Interviewer: The target is a polymerase nucleotidyl transferase domain-containing protein from Sulfolobaceae, with this sequence: MEPLKRINFLRNWREAFAKLDLGRFEEVYVFGSVVTGKITGGSDIDVIVVVKRGEDRNKALIDFIDEVESKLGEEASYLFDVKVIYEDEKELPPYRSFLRNAVRVR

The starting minibinder is: MTLKELREEMAKAKDEEEFMEKFEERLKDPEKREEAKKLLEELTRFMTQEEFRIYLRIRFAYRRAQ

Designer: All structures and binding effects discussed here are predicted by computation rather than measured.

Interviewer: What does R59->E do, in the binder's fourth helix?

Designer: The mutant is far inferior to the starting design by the score. R59 forms salt bridges with the target's D66 and E69, whereas with glutamate the binder cannot be placed reliably. A negative charge facing two acidic residues probably turns attraction into repulsion.

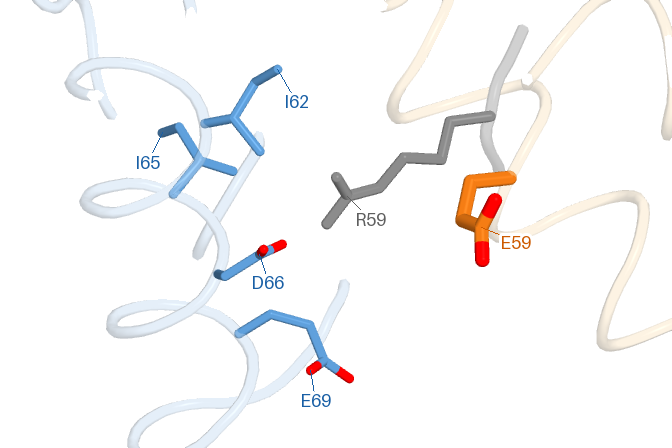
R59->E beside target I62, I65, D66 and E69, with the old side chain gray, the new one orange and target residues blue. Throughout, dashed lines are the polar contacts of just the one model drawn; the text counts only contacts that most of the models share.

Interviewer: And L43->V, in the binder's third helix?

Designer: By the score, it is far inferior. L43 only grazes the target's N58, yet valine leaves no dependable model of the complex. That faint contact doesn't explain the loss; leucine may instead support the binder's own fold.

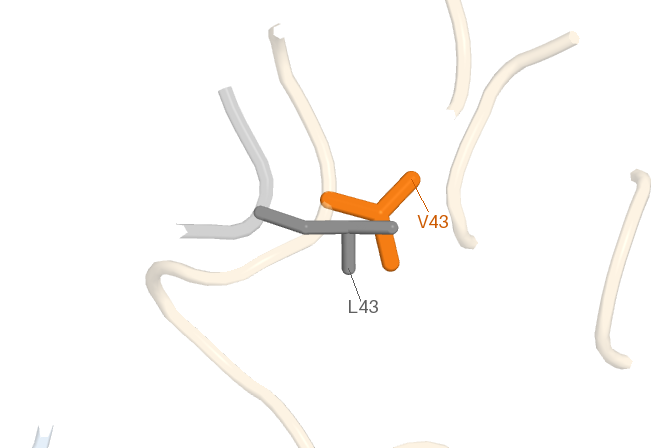
L43->V, with no target residue near enough to be drawn.

Interviewer: What about its neighbour, T44->A?

Designer: That mutant is superior by the score and becomes the best design so far. Threonine rests against the target's I62, while alanine just brushes N58 and I62, and binder L56 eases away from target I65. Lighter contact doesn't explain a gain, but alanine's preference for helices may steady the third helix.

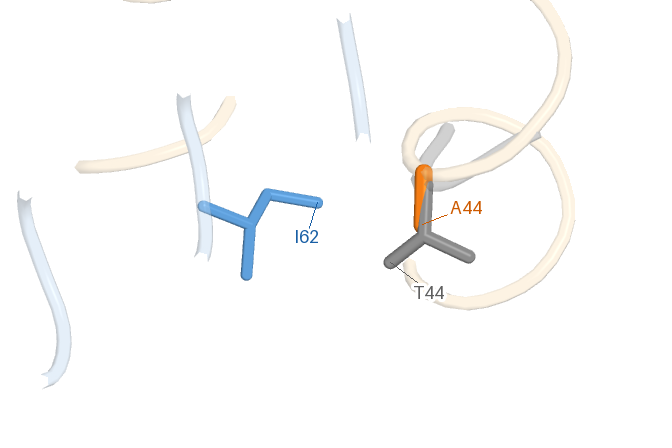
T44->A beside target I62.

Interviewer: With A44 carried forward, how does R57->V fare in the fourth helix?

Designer: It is far inferior by the score. Valine packs against the target's Y78, which arginine only skims. Binder R53 also gains a hydrogen bond to that tyrosine's backbone, and binder L56 regains target I65. The added contacts don't account for the result; perhaps valine, branched close to the backbone, suits this helix poorly.

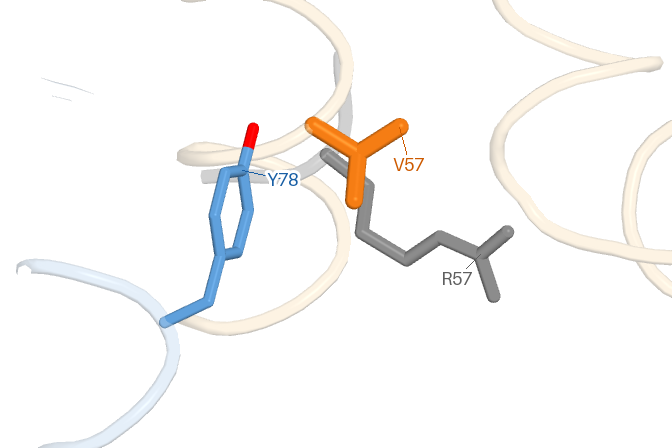
R57->V beside target Y78.

Interviewer: And L56->V, one position earlier?

Designer: The score is about unchanged, so leucine stays. Leucine lightly touches the target's I65, S77 and Y78. Valine sits more snugly against S77 and Y78, and binder Q49 picks up target L61. Either hydrophobic side chain seems adequate here.

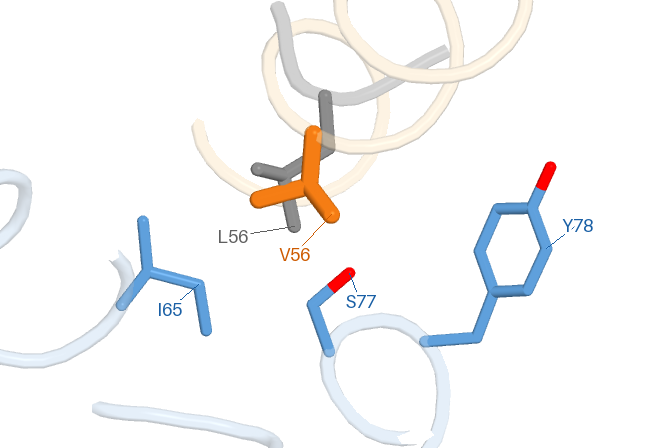
L56->V with target I65, S77 and Y78.

Interviewer: What comes of F60->M, a turn further along?

Designer: It is superior by the score, giving a new best design so far. Methionine lies against the target's E74 and Y78, just as phenylalanine does. Elsewhere, binder Q49 now packs against target V84, and binder L56 against target I65. A flexible side chain may let the helix settle more comfortably.

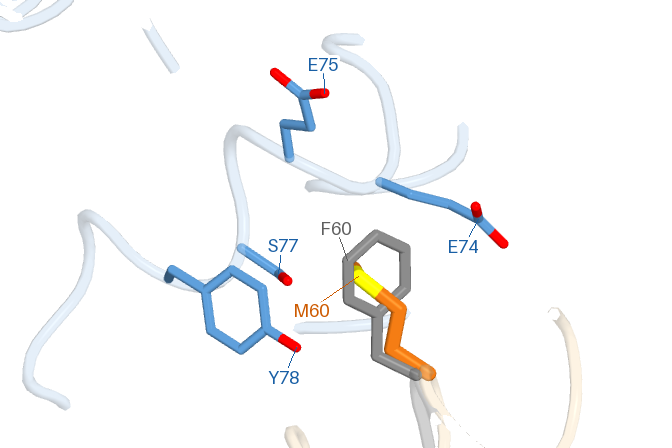
F60->M with target E74, E75, S77 and Y78.

Interviewer: Building on A44 and M60, what about M47->E, in the loop between the third and fourth helices?

Designer: By the score, this mutant is far inferior. M47 hydrogen-bonds through its backbone to the target's N58 and nestles against N58 and I62. With glutamate, no trustworthy arrangement emerges, plausibly because burying a charge beside isoleucine is costly.

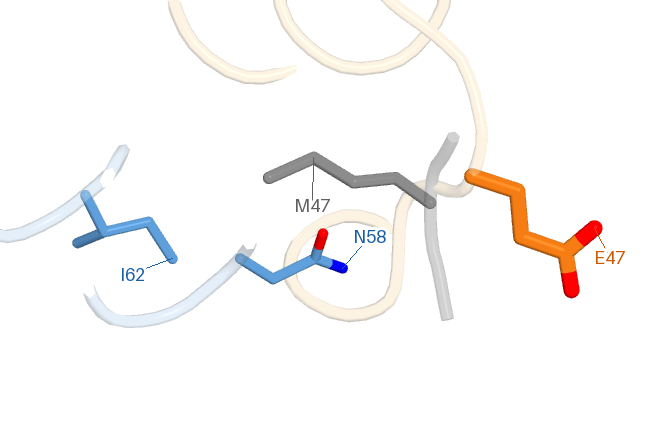
M47->E beside target N58 and I62.

Interviewer: How does K32->G turn out, early in the third helix?

Designer: It is about level with the best design so far by the score, and isn't kept. Neither lysine nor glycine makes lasting contact with the target, which probably explains the indifference.

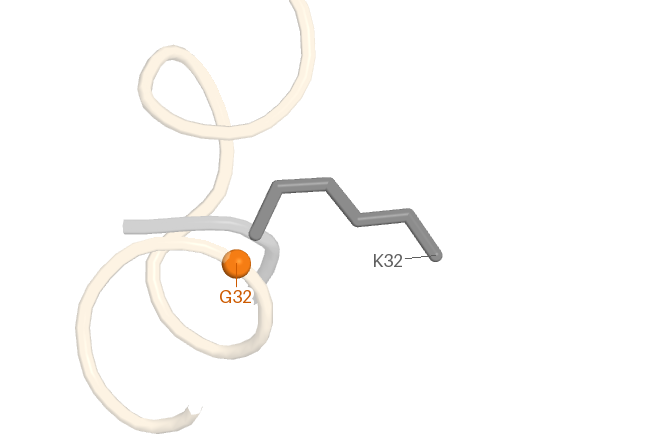
K32->G, with no target residue close enough to show.

Interviewer: What happens with Q49->W, near the start of the fourth helix?

Designer: The mutant is inferior by the score. Glutamine touches the target's L61 and V84 and hydrogen-bonds to the V84 backbone. Tryptophan instead leans on V82 and K83 in that target strand, while binder L56 loses target I65. The larger surface apparently cannot make up for a well-placed hydrogen bond and the packing around it.

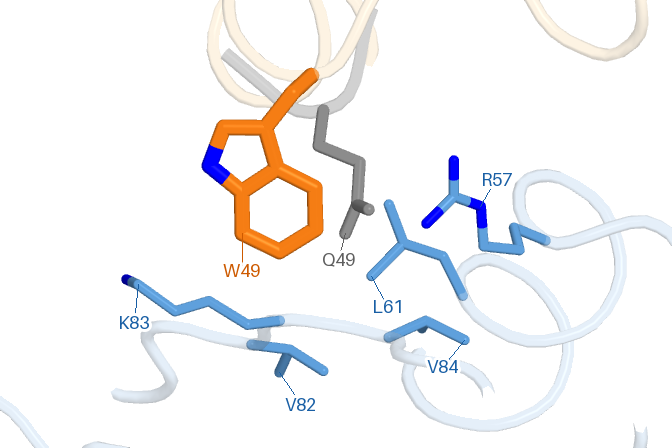
Q49->W with target R57, L61, V82, K83 and V84.

Interviewer: What does R57->V do now that the binder carries M60?

Designer: Again it is far inferior by the score. Here both arginine and valine pack against the target's Y78. Binder M20 and R53 also gain contact with that ring, while binder Q49 loses its packing against target V84. Two similar outcomes suggest that arginine offers something beyond touching the tyrosine, perhaps helix stability or a useful charge.

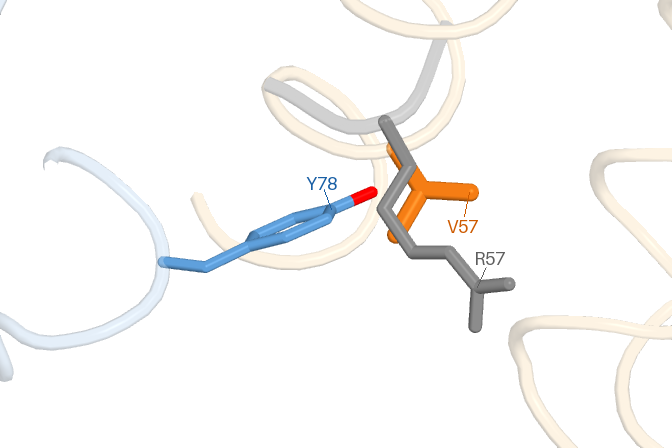
R57->V next to target Y78.

Interviewer: Back in the loop, how about M47->L?

Designer: It comes out far inferior by the score. Leucine retains both the backbone hydrogen bond and the packing with the target's N58, but loses I62, and binder Q49 no longer packs against target V84. Being hydrophobic seems insufficient; methionine's long, unbranched reach probably matters.

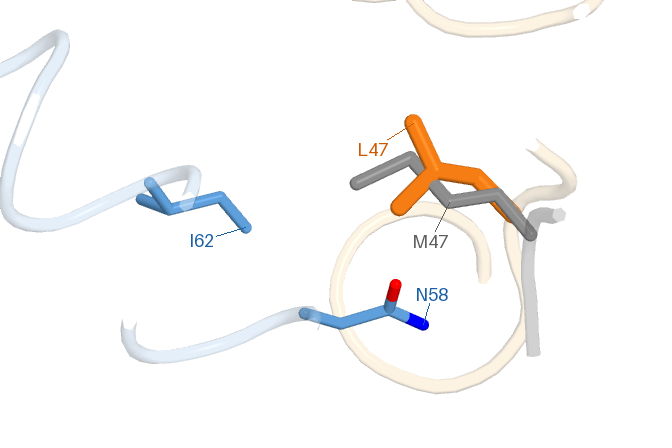
M47->L beside target N58 and I62.

Interviewer: And L43->Q in the third helix?

Designer: That is far inferior by the score. Leucine's slight touch on the target's N58 gives way to an uncertain placement of the whole binder. Since shorter valine and polar glutamine both fare badly, I infer that the binder needs leucine's shape and hydrophobicity internally.

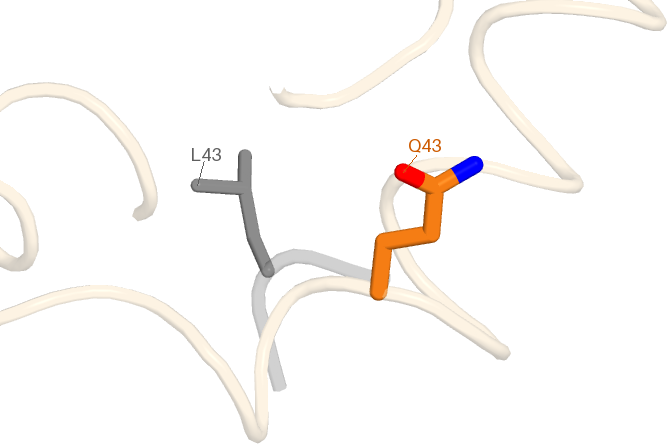
L43->Q overlaid on the earlier design's pose, with no target residue near enough to be drawn.

Interviewer: What does R63->L give, toward the end of the fourth helix?

Designer: A mutant far inferior by the score. Arginine makes salt bridges to the target's E69 and E74, whereas leucine finds no consistent partner. This acidic patch appears to call for a long, positively charged side chain.

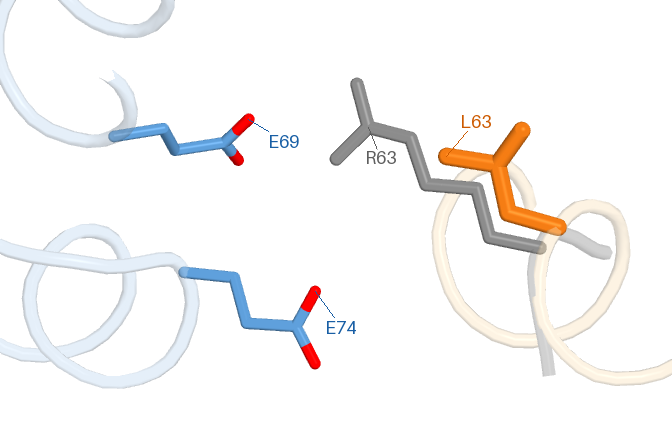
R63->L with target E69 and E74.

Interviewer: And Y55->F, in the middle of that helix?

Designer: By the score it is roughly equal, so tyrosine remains. Both rings rest on the target's I62, although binder Q49 loses its packing against target V84 in the mutant. The tyrosine hydroxyl looks dispensable.

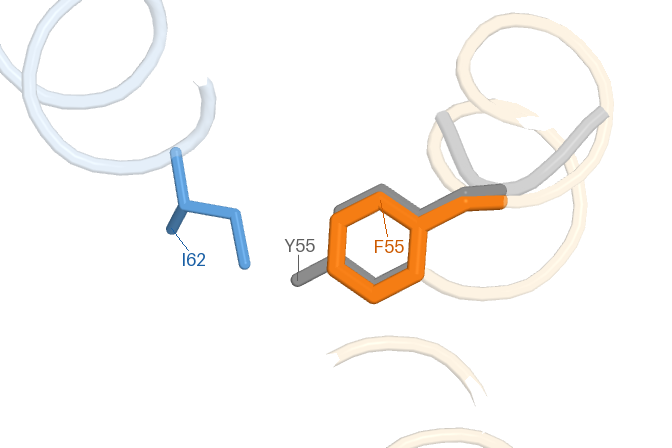
Y55->F beside target I62.

Interviewer: How does M60->H compare?

Designer: It is superior by the score and becomes the best design so far. Histidine preserves methionine's packing against the target's E74 and Y78 and adds hydrogen bonds to E69 and Y78. Binder L56 also gains packing against target Y78. A polar ring probably suits this acidic edge because it can both pack and donate a hydrogen bond, unlike the side chains of phenylalanine and methionine.

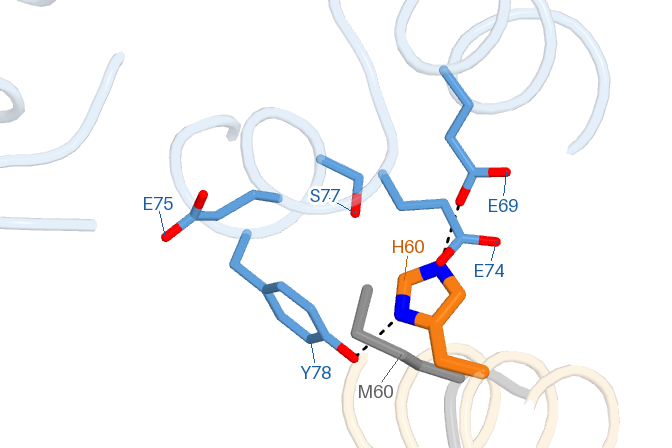
M60->H with target E69, E74, E75, S77 and Y78.

Interviewer: With A44 and H60 in place, what about Y55->D?

Designer: The mutant is far inferior by the score. Tyrosine covers the target's I62, while aspartate holds no stable contact. Given that phenylalanine is tolerated, the large hydrophobic ring is probably what counts, and a short acid cannot replace it.

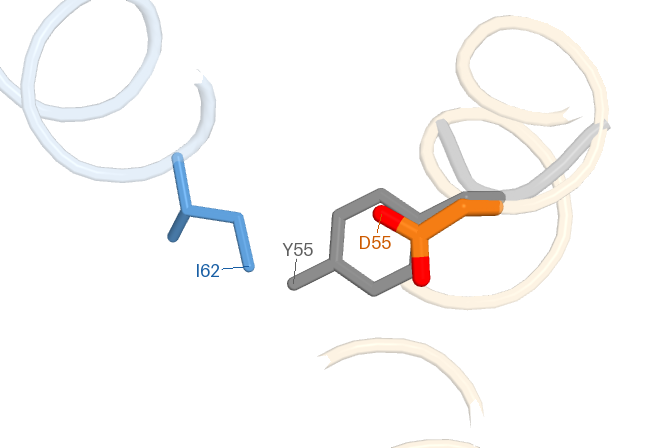
Y55->D beside target I62.

Interviewer: And F52->M, a turn earlier in the helix?

Designer: It is essentially tied by the score, and phenylalanine is retained. Both side chains sit against the target's L61 and I65. Binder Q49 gains target L61, while binder M47 loses its packing against target N58. This hydrophobic patch doesn't seem to require an aromatic partner.

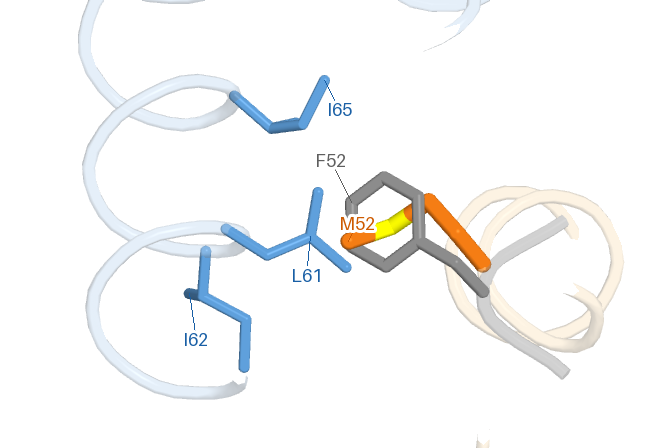
F52->M with target L61, I62 and I65.

Interviewer: What is the effect of M47->Q in the loop?

Designer: By the score, it is far inferior. Glutamine keeps none of methionine's contacts with the target's N58 and I62. The hydrogen bonds from binder R45 to target N58 and from binder Q49 to target V84 also vanish, as does the packing of binder L56 against target I65. Glutamine is similar in length but polar, so the three replacements together suggest that this position needs both reach and hydrophobicity.

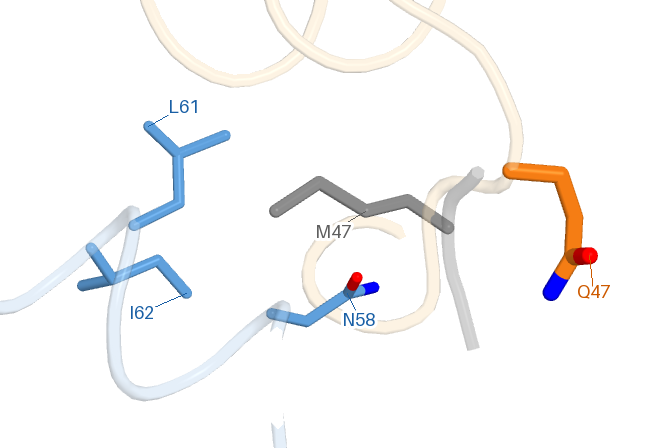
M47->Q with target N58, L61 and I62.

Interviewer: Which design is best overall?

Designer: The one carrying T44->A and F60->H, the latter reached by way of methionine. It is far superior to the start by the score, and its interface is predicted with confidence. Its sequence is: MTLKELREEMAKAKDEEEFMEKFEERLKDPEKREEAKKLLEELARFMTQEEFRIYLRIRHAYRRAQ

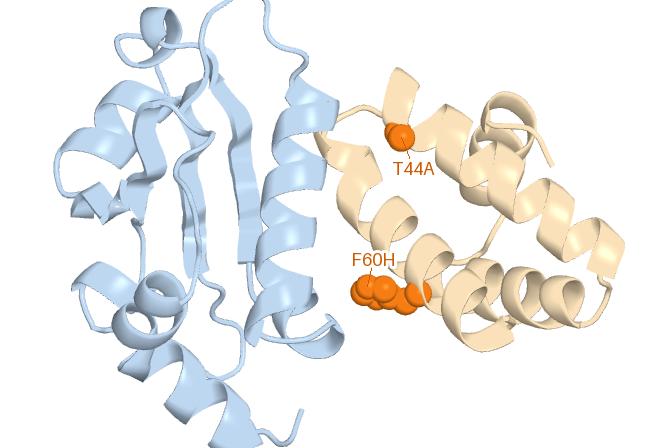
The whole final complex, with the target pale blue, the binder pale orange and the side chains changed by T44->A and F60->H as orange spheres.

Interviewer: So what does this target want from a binder?

Designer: The predictions favor a hydrophobic centre with polar anchors at either end. The target's L61, I62 and I65 are covered by binder M47, F52, Y55 and L56. Methionine is tolerated at 52, phenylalanine at 55 and valine at 56, but none of the replacements tried suits 47.

At one end, the target's acidic D66, E69 and E74 favor arginines at binder positions 59 and 63, with a hydrogen-bonding histidine at 60. Binder L56, R57 and H60 gather around target Y78. At the other end, the backbones of binder R45 and M47 hydrogen-bond to target N58, and binder Q49 bonds to the backbone of target V84. In the binder's third helix, alanine is preferred to threonine at 44.

For predicted binding, avoid acids at binder positions 47, 55 and 59, leucine in place of the charge at 63, and tryptophan at 49. The predictions also favor keeping binder L43 and R57, which seem to matter more than their modest target contacts suggest.